Designing a minibinder for ribosomal protein bS20

The surface this binder covers on bacterial small ribosomal subunit protein bS20 is mostly helical. It runs from a small hydrophobic patch near the N-terminus, through a polar stretch, to a cluster of arginines and lysines.

Target sequence: MANIKSAIKRARQNTKRNALKSSQRATTRTAVKAVLNAVEENNKDSAKEALAKAEKTLDSMAGKKVITKNKASRTKSRLSKKVKALT

Starting binder, 86 residues: SEDERIVRKVLEQFAILVKKMNDENAEAAVRKIKRIFRKLSNKRKESVLLKLIALQEILLKGDDPDEFDRHSILLEALIEVYEASQ

In silico complex, binder last:
Amino acid sequence: MANIKSAIKRARQNTKRNALKSSQRATTRTAVKAVLNAVEENNKDSAKEALAKAEKTLDSMAGKKVITKNKASRTKSRLSKKVKALT
Amino acid sequence: SEDERIVRKVLEQFAILVKKMNDENAEAAVRKIKRIFRKLSNKRKESVLLKLIALQEILLKGDDPDEFDRHSILLEALIEVYEASQ
């Protein structure tokens, strides 16, 4: 029979061990969303600035193995295409 | 029984929310699952938590870290409700 207090302790340890990577993944998603929002607003200067920040974040996270290099590369390519399509 | 129906509802809604939760709806998802979970007796709350913690450990070893994150957010919310009632 599992003890609820020890099970809760384990759950919190599991969450804590993964917390840095979870926070880093959330930061990555936020940076990507900022590019998409600027593109939706048709604001080229804001989109270029957001893209530069997102590319730095994606590269850093790939280096830390929070995401794969392939995911970072595909995401950067997709975002760059969207920003370049703004006239 | 009423307790068994509520346990089933909590587990079903928890699973649905894990799949649907995102940054925009996270607060609403947490509020919803807490509301249903509070209706459970203490014994039923413990049983549900033990099941959800076992599932968290499975997700930790799996290939979907975003599912682990969403599960863990909802799980911590329910743990807090349980501890507040102690």

The binder makes contact mainly through its third and fourth helices. Their nonpolar side chains meet the target's Ile4, Ala7, Ile8 and Ala11, while acidic ones pair with its Arg10, Arg12, Arg25 and Arg29. Every structure and binding outcome here comes from computation, and none is measured. A script picks the edits, all in the binder, and each candidate is compared with the baseline, the best design so far.

1. Lysine in place of Leu50 has no predicted effect on binding. On helix 3, the leucine rests against the target's Ala2 and Ile4, and the lysine keeps only the Ile4 contact. Its long hydrocarbon stem can probably stand in for leucine here. The starting design remains the baseline.

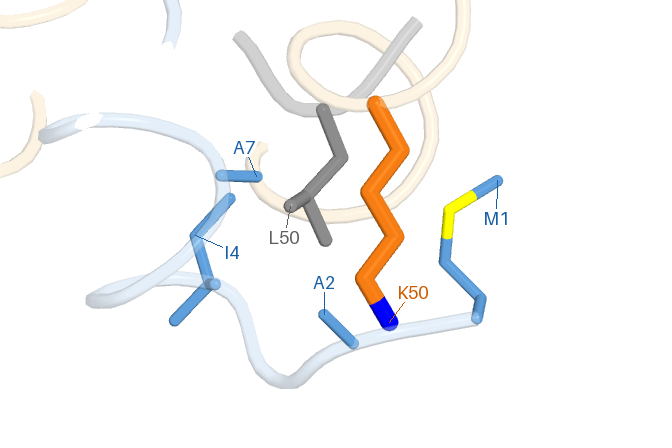
Lysine in place of Leu50 near the target's Ala2 and Ile4, with the old side chain in gray, the new one in orange and target residues in blue. The close-ups each come from a single predicted structure, whose polar contacts are dashed; the text counts only contacts that most of the models share.

2. With phenylalanine in place of Asp69, we'd expect binding on par with the baseline's. The helix 4 aspartate hydrogen-bonds to the target's Ser22 and forms a salt bridge with its Arg25, whereas the ring only grazes Ser22. The binder's Phe68 picks up a contact with the target's Thr15, which may compensate, though the contacts don't fully explain the tie. Asp69 stays.

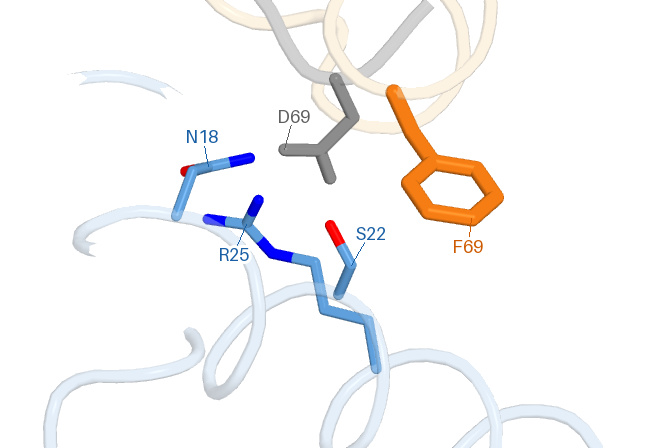
Phenylalanine in place of Asp69, with the target's Asn18, Ser22 and Arg25.

3. With aspartate in place of Glu76 and glutamine in place of Ile79, the modelled interaction is undisturbed. Both helix 4 positions keep their jobs: the shorter acid still reaches the target's Arg12, and the glutamine lies against its Ile8, as the isoleucine does. Neither edit is carried forward.

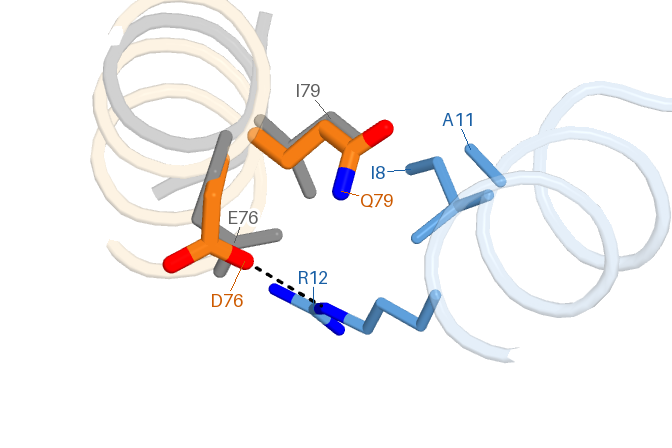
Aspartate in place of Glu76 and glutamine in place of Ile79, with the target's Ile8, Ala11 and Arg12.

4. The candidate with lysine in place of Pro65 is predicted to gain affinity for the target. At the start of helix 4, both residues lean on the target's Arg25, so that contact doesn't explain the gain, and a positive charge beside arginine is hardly an obvious fit. Replacing the rigid proline with a long, flexible side chain may let this end of the binder settle differently. This becomes the baseline.

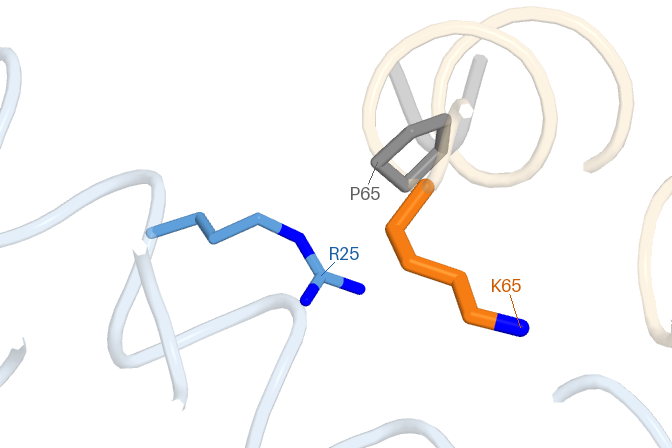
Lysine in place of Pro65, beside the target's Arg25.

5. Isoleucine in place of Asp66 underperforms the baseline in the prediction. In the baseline, this helix 4 aspartate forms salt bridges with the target's Arg25, Arg29 and Lys71, and isoleucine finds no lasting partner. Bridges from the binder's Asp23 to the target's Arg29 and from its Glu24 to the target's Lys33 also disappear. New contacts with the target's Thr15 and Asn18 apparently can't replace that charge pairing, and Asp66 stays.

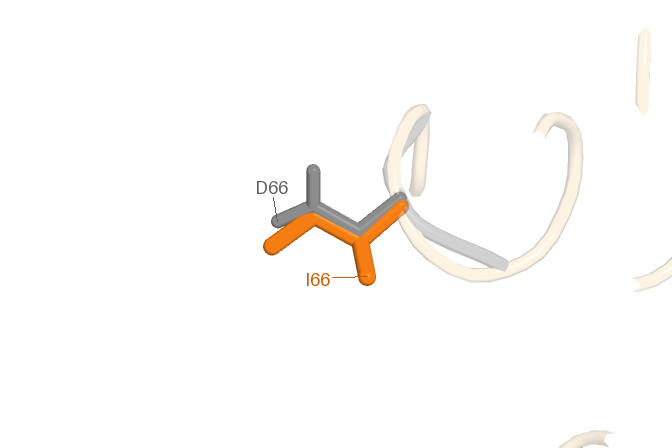
Isoleucine in place of Asp66, with the earlier binder overlaid on the new pose.

6. In terms of predicted binding, arginine in place of Glu46 is neither a gain nor a loss. The helix 3 glutamate lies against the target's Ile4, while arginine only brushes Met1 and Ile4. The binder's Phe68 also loses touch with the target's Asn14. Since the glutamate has no salt bridge to the target, its charge probably matters little. The baseline stands.

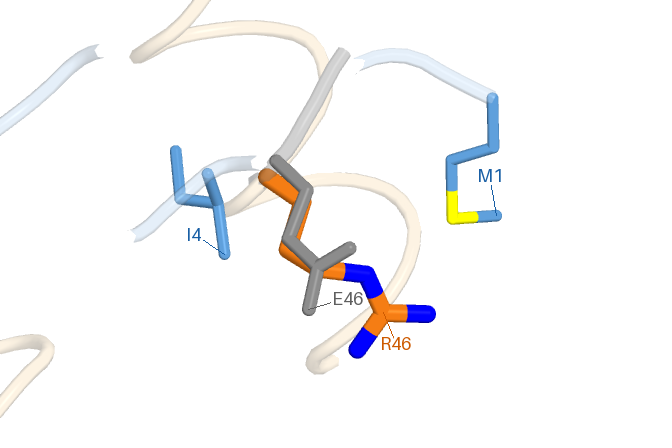
Arginine in place of Glu46, near the target's Met1 and Ile4.

7. Phenylalanine in place of Leu49 makes no computed difference to binding. Either side chain covers the target's Ile4 from helix 3, suggesting room for a larger hydrophobic group. Elsewhere, gains such as the binder's Glu57 settling against the target's Arg10 come with losses such as the bridge from the binder's Asp66 to the target's Arg25. Leu49 stays.

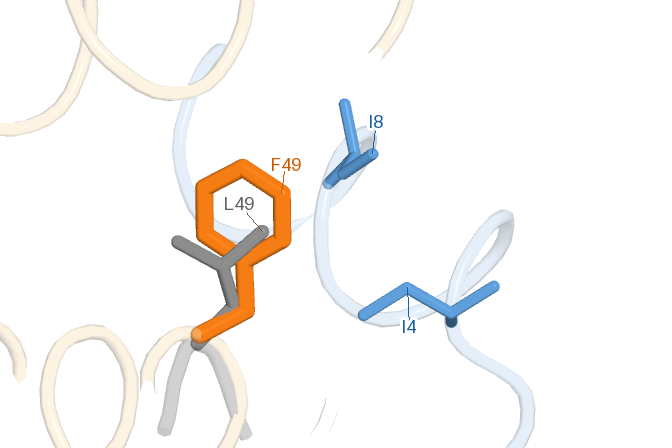
Phenylalanine in place of Leu49, with the target's Ile4 and Ile8.

8. For threonine in place of Lys65 together with tyrosine in place of Phe68, we'd expect weaker binding than the baseline's. Each helix 4 edit adds a hydrogen bond, threonine to the target's Arg25 and tyrosine to the backbone of its Asn14. But two salt bridges go: the binder's Asp23 to the target's Arg29, and the binder's Asp66 to the target's Arg25. Those may be worth more than the new bonds. The blame can't be assigned to either edit, and both are dropped.

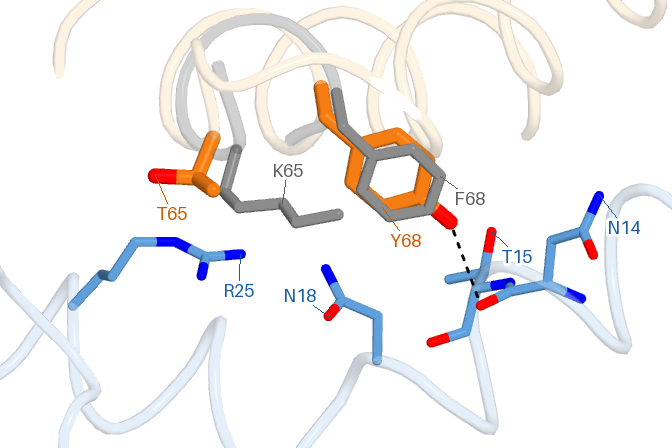
Threonine in place of Lys65 and tyrosine in place of Phe68, with the target's Asn14, Asn18 and Arg25.

9. With arginine in place of Asp66, the predicted interaction is undermined. The aspartate's bridges to the target's Arg25, Arg29 and Lys71 vanish, arginine holds on to nothing, and the binder's Asp23 and Glu24 lose their bridges again. Repulsion may contribute, but neutral isoleucine gives the same pattern, so the missing negative charge is the simpler explanation. Asp66 stays.

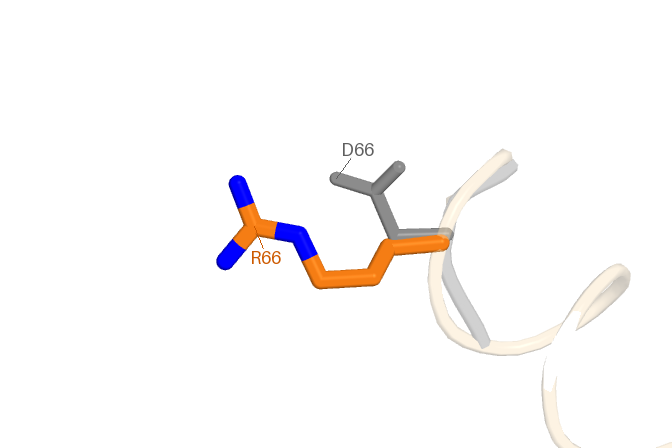
Arginine in place of Asp66, with the earlier binder overlaid on the new pose.

10. The candidate with tyrosine in place of Phe68 and glutamine in place of Glu83 is expected to gain affinity. Like phenylalanine, tyrosine rests on the target's Asn18, and it trades packing on Asn14 for a hydrogen bond to that residue's backbone. Near the end of helix 4, glutamine turns a salt bridge with the target's Arg12 into a hydrogen bond. The binder's Gln56 and Leu60 give up some contacts around the target's Ala11 and Asn14. A polar ring plausibly suits this asparagine-rich stretch, but neither edit is tested alone. Both enter the baseline.

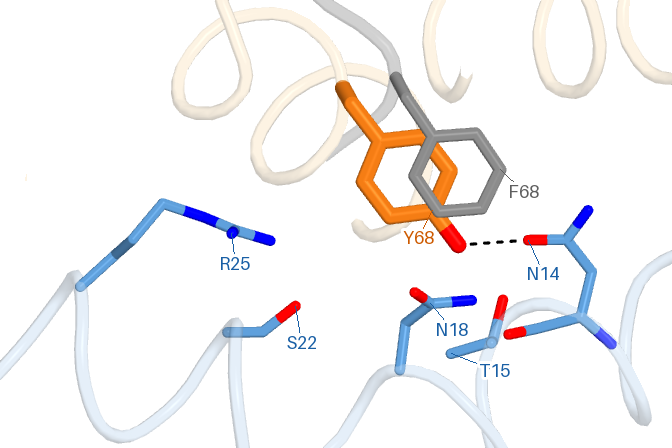
Tyrosine in place of Phe68, with the target's Asn14, Thr15 and Asn18.

11. Methionine in place of Glu24, combined with glutamate in place of Lys65, falls far below the baseline in the prediction. Glu24 sits in a binder loop and pairs with the target's Lys33, which uncharged methionine cannot do, and the neighboring Asp23 loses its bridge to the target's Arg29. Glutamate at 65 lies against the target's Arg25 without forming a salt bridge. The loop's lost grip is a plausible cause, although the two edits can't be separated. Neither is kept.

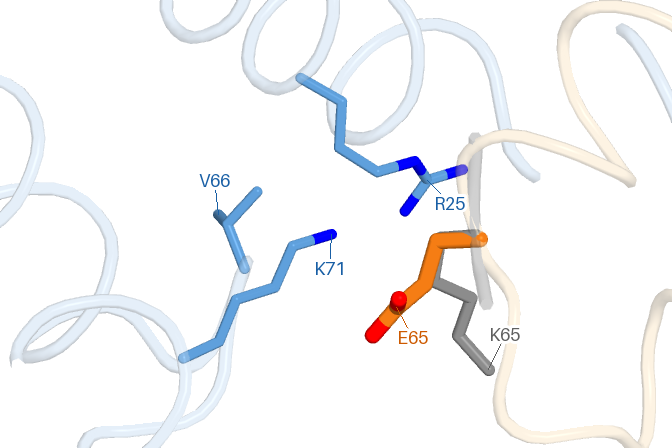
Glutamate in place of Lys65, with the target's Arg25, Val66 and Lys71.

12. For predicted binding, isoleucine in place of Glu46 plus leucine in place of Glu57 is neither a step forward nor a step back. On helix 3, isoleucine takes over the contact with the target's Ile4. Leucine gives up the salt bridge to the target's Arg10 and only skims its Asn14. That bridge looks dispensable, unless the isoleucine is making up for it. The baseline is unchanged.

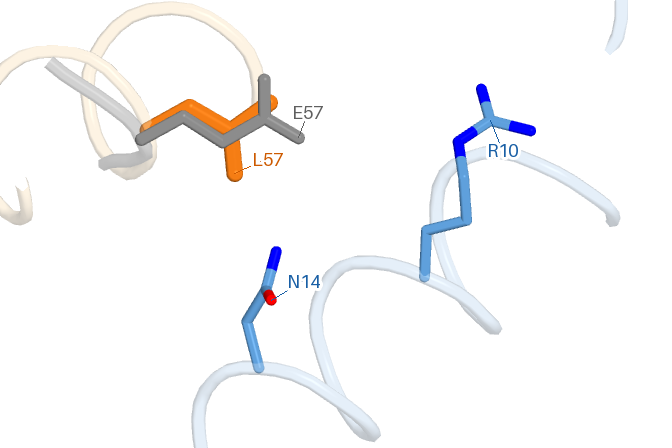
Leucine in place of Glu57, with the target's Arg10 and Asn14.

13. Glutamine in place of Asp69 is strongly unfavorable for predicted binding. The aspartate's links to the target's Ser22 and Arg25 go, and glutamine makes no stable contact. The binder's Asp23, Glu24 and Lys65 also let go, while its Gln56 and Ser72 gain contacts further along the target helix. Phenylalanine at 69 is tolerated in the starting design, so the aspartate's value may depend on the surrounding edits or on what replaces it. Asp69 stays.

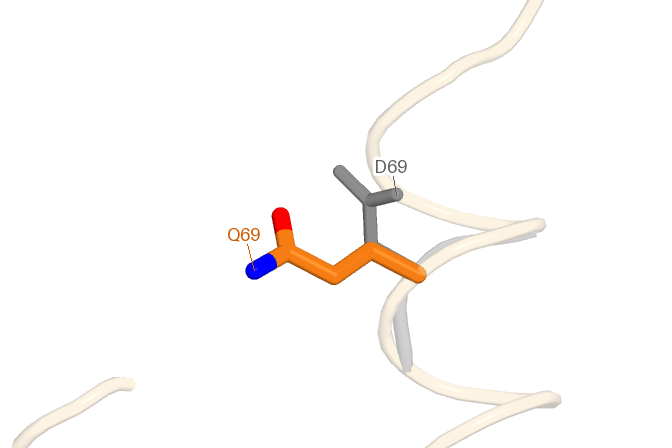
Glutamine in place of Asp69, with the earlier binder overlaid on the new pose.

14. With arginine in place of Glu46, now on the newer baseline, we'd expect binding to stay level. This time arginine lies against the target's Ile4 as glutamate does, and the binder's Leu60 regains contact with the target's Asn14. Acidic, basic and hydrophobic side chains all seem acceptable at 46. The edit is not adopted.

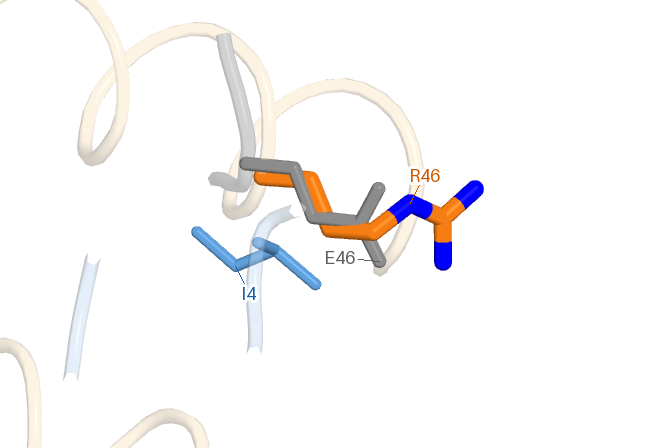
Arginine in place of Glu46, beside the target's Ile4.

15. With alanine in place of Lys65 and glutamate in place of Gln83, the modelled interaction is weakened. Alanine still touches the target's Arg25, and glutamate restores the salt bridge to its Arg12. However, the binder's Asp23, Glu24 and Asp66 lose bridges to the target's Arg29, Lys33 and Lys71, respectively. Every candidate that replaces Lys65 loses the Asp23 bridge, hinting that lysine supports this region indirectly, though each carries a second edit. The baseline holds.

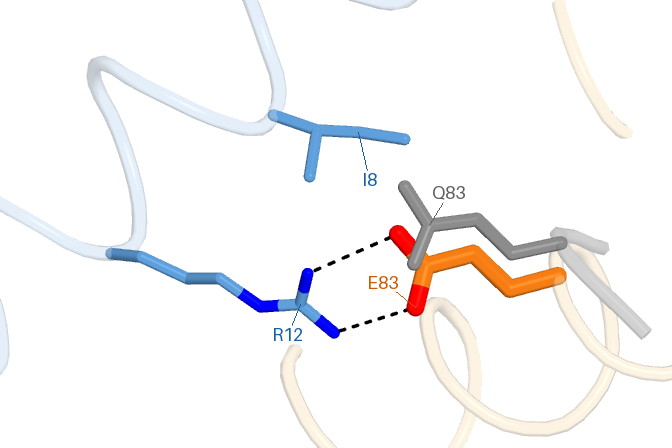
Glutamate in place of Gln83, with the target's Ile8 and Arg12.

16. The candidate with leucine in place of both Asp69 and Gln83 is predicted to lose a great deal of affinity. Leu69 keeps none of the aspartate's contacts with the target's Ser22 and Arg25, and Leu83 swaps a hydrogen bond to the target's Arg12 for glancing contact with Ile8 and Arg12. The binder's Asp23, Glu24 and Asp66 each lose a salt bridge. The resemblance to candidate 13 points toward position 69, without clearing position 83. Both edits are dropped.

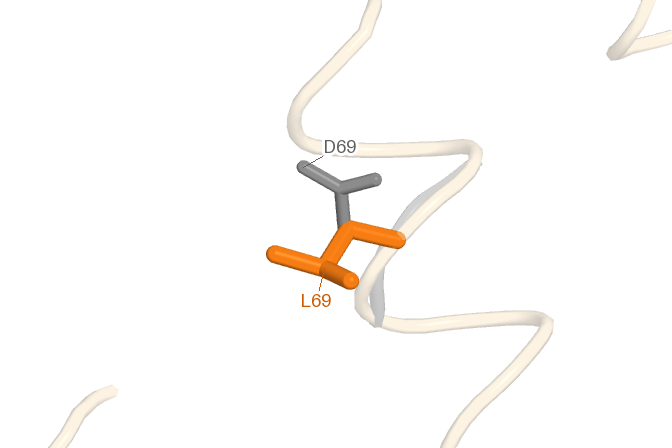
Leucine in place of Asp69, with the earlier binder overlaid on the new pose.

17. Threonine in place of Gln56, along with glutamate in place of Tyr68, underperforms the baseline by a wide predicted margin. The helix 3 glutamine hydrogen-bonds to the target's Thr15, and the tyrosine engages its Asn14 and Asn18. Neither replacement stays in contact, and the binder's Glu24 loses its bridge to the target's Lys33. Threonine is probably too short, and glutamate lacks the ring's broad face, but their shares of the loss are unknown. Neither is kept.

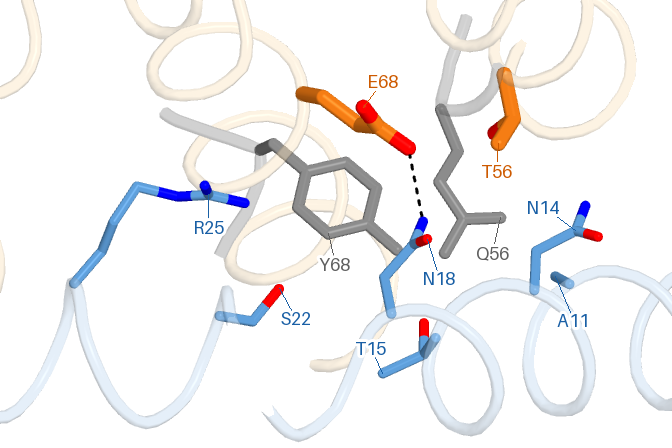
Threonine in place of Gln56 and glutamate in place of Tyr68, with the target's Asn14, Thr15 and Asn18.

18. In terms of predicted binding, proline in place of Ala54 with aspartate in place of Glu57 is a large improvement. Neither alanine nor proline at 54 has a lasting contact with the target. At 57, the bridge to the target's Arg10 gives way to a hydrogen bond with its Asn14. The binder's Gln56 regains its bond to the backbone of the target's Ala11, and Asp63, in a binder loop, forms new hydrogen bonds with the target's Thr68. Proline tends to bend helices and may reposition helix 3 and the following loop, but neither edit can be credited alone. Both are carried forward.

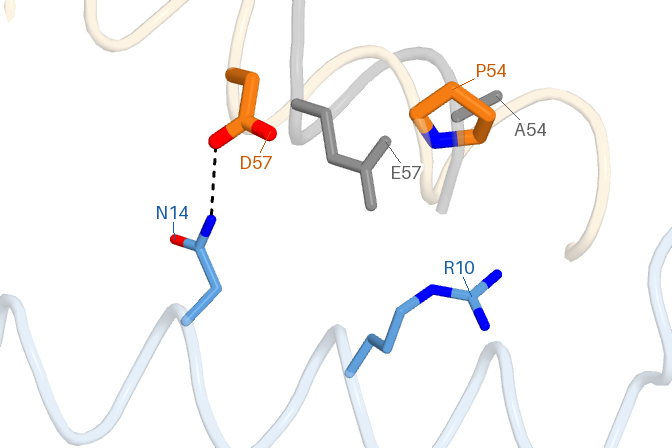
Proline in place of Ala54 and aspartate in place of Glu57, with the target's Arg10 and Asn14.

Candidate 18 is the best design overall, with a confidently modelled interface and predicted binding far better than the start's. It carries Pro54, Asp57, Lys65, Tyr68 and Gln83.

Final binder: SEDERIVRKVLEQFAILVKKMNDENAEAAVRKIKRIFRKLSNKRKESVLLKLIPLQDILLKGDDKDEYDRHSILLEALIEVYQASQ

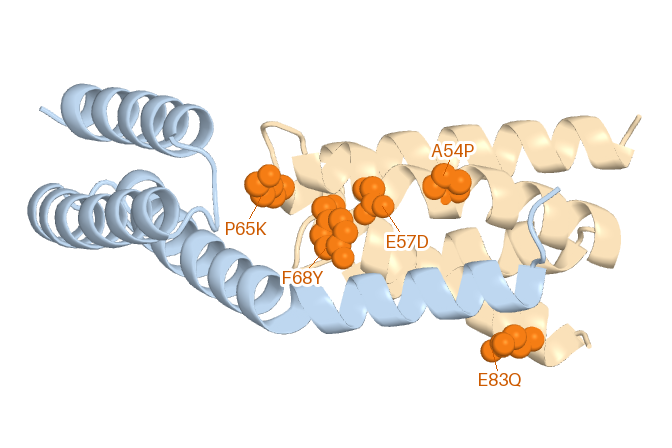
The final complex, with the target in pale blue, the binder in pale orange and side chains that differ from the start as orange spheres.

So what does bS20 want from a binder? Above all, the predictions favor acidic side chains facing its basic cluster. In the final design, the binder's Asp23, Asp63, Asp64, Asp66 and Asp69 form salt bridges across the target's Arg25, Arg29, Lys71 and Arg74. Lysine is the favored residue at binder position 65, although its contacts don't show why.

Along the target's Asn14, Thr15 and Asn18, the models favor hydrogen-bonding partners: the binder's Gln56, Asp57 and aromatic Tyr68. Asp57 is supported only together with Pro54, and Tyr68 together with Gln83, which joins Glu76 in engaging the target's Arg12. The hydrophobic patch around the target's Ile4 and Ile8 is covered by the binder's Leu49, Leu50, Ile53, Ile79 and Tyr82. It appears forgiving, with substitutions at 46, 49, 50 and 79 leaving predicted binding level.

The predictions argue against a hydrophobic or basic residue at binder position 66, against replacing Asp69 once Lys65, Tyr68 and Gln83 are in place, and against removing Gln56 and Tyr68 together. They also favor watching the whole interface, since a new bond at an edited position can come with lost salt bridges elsewhere.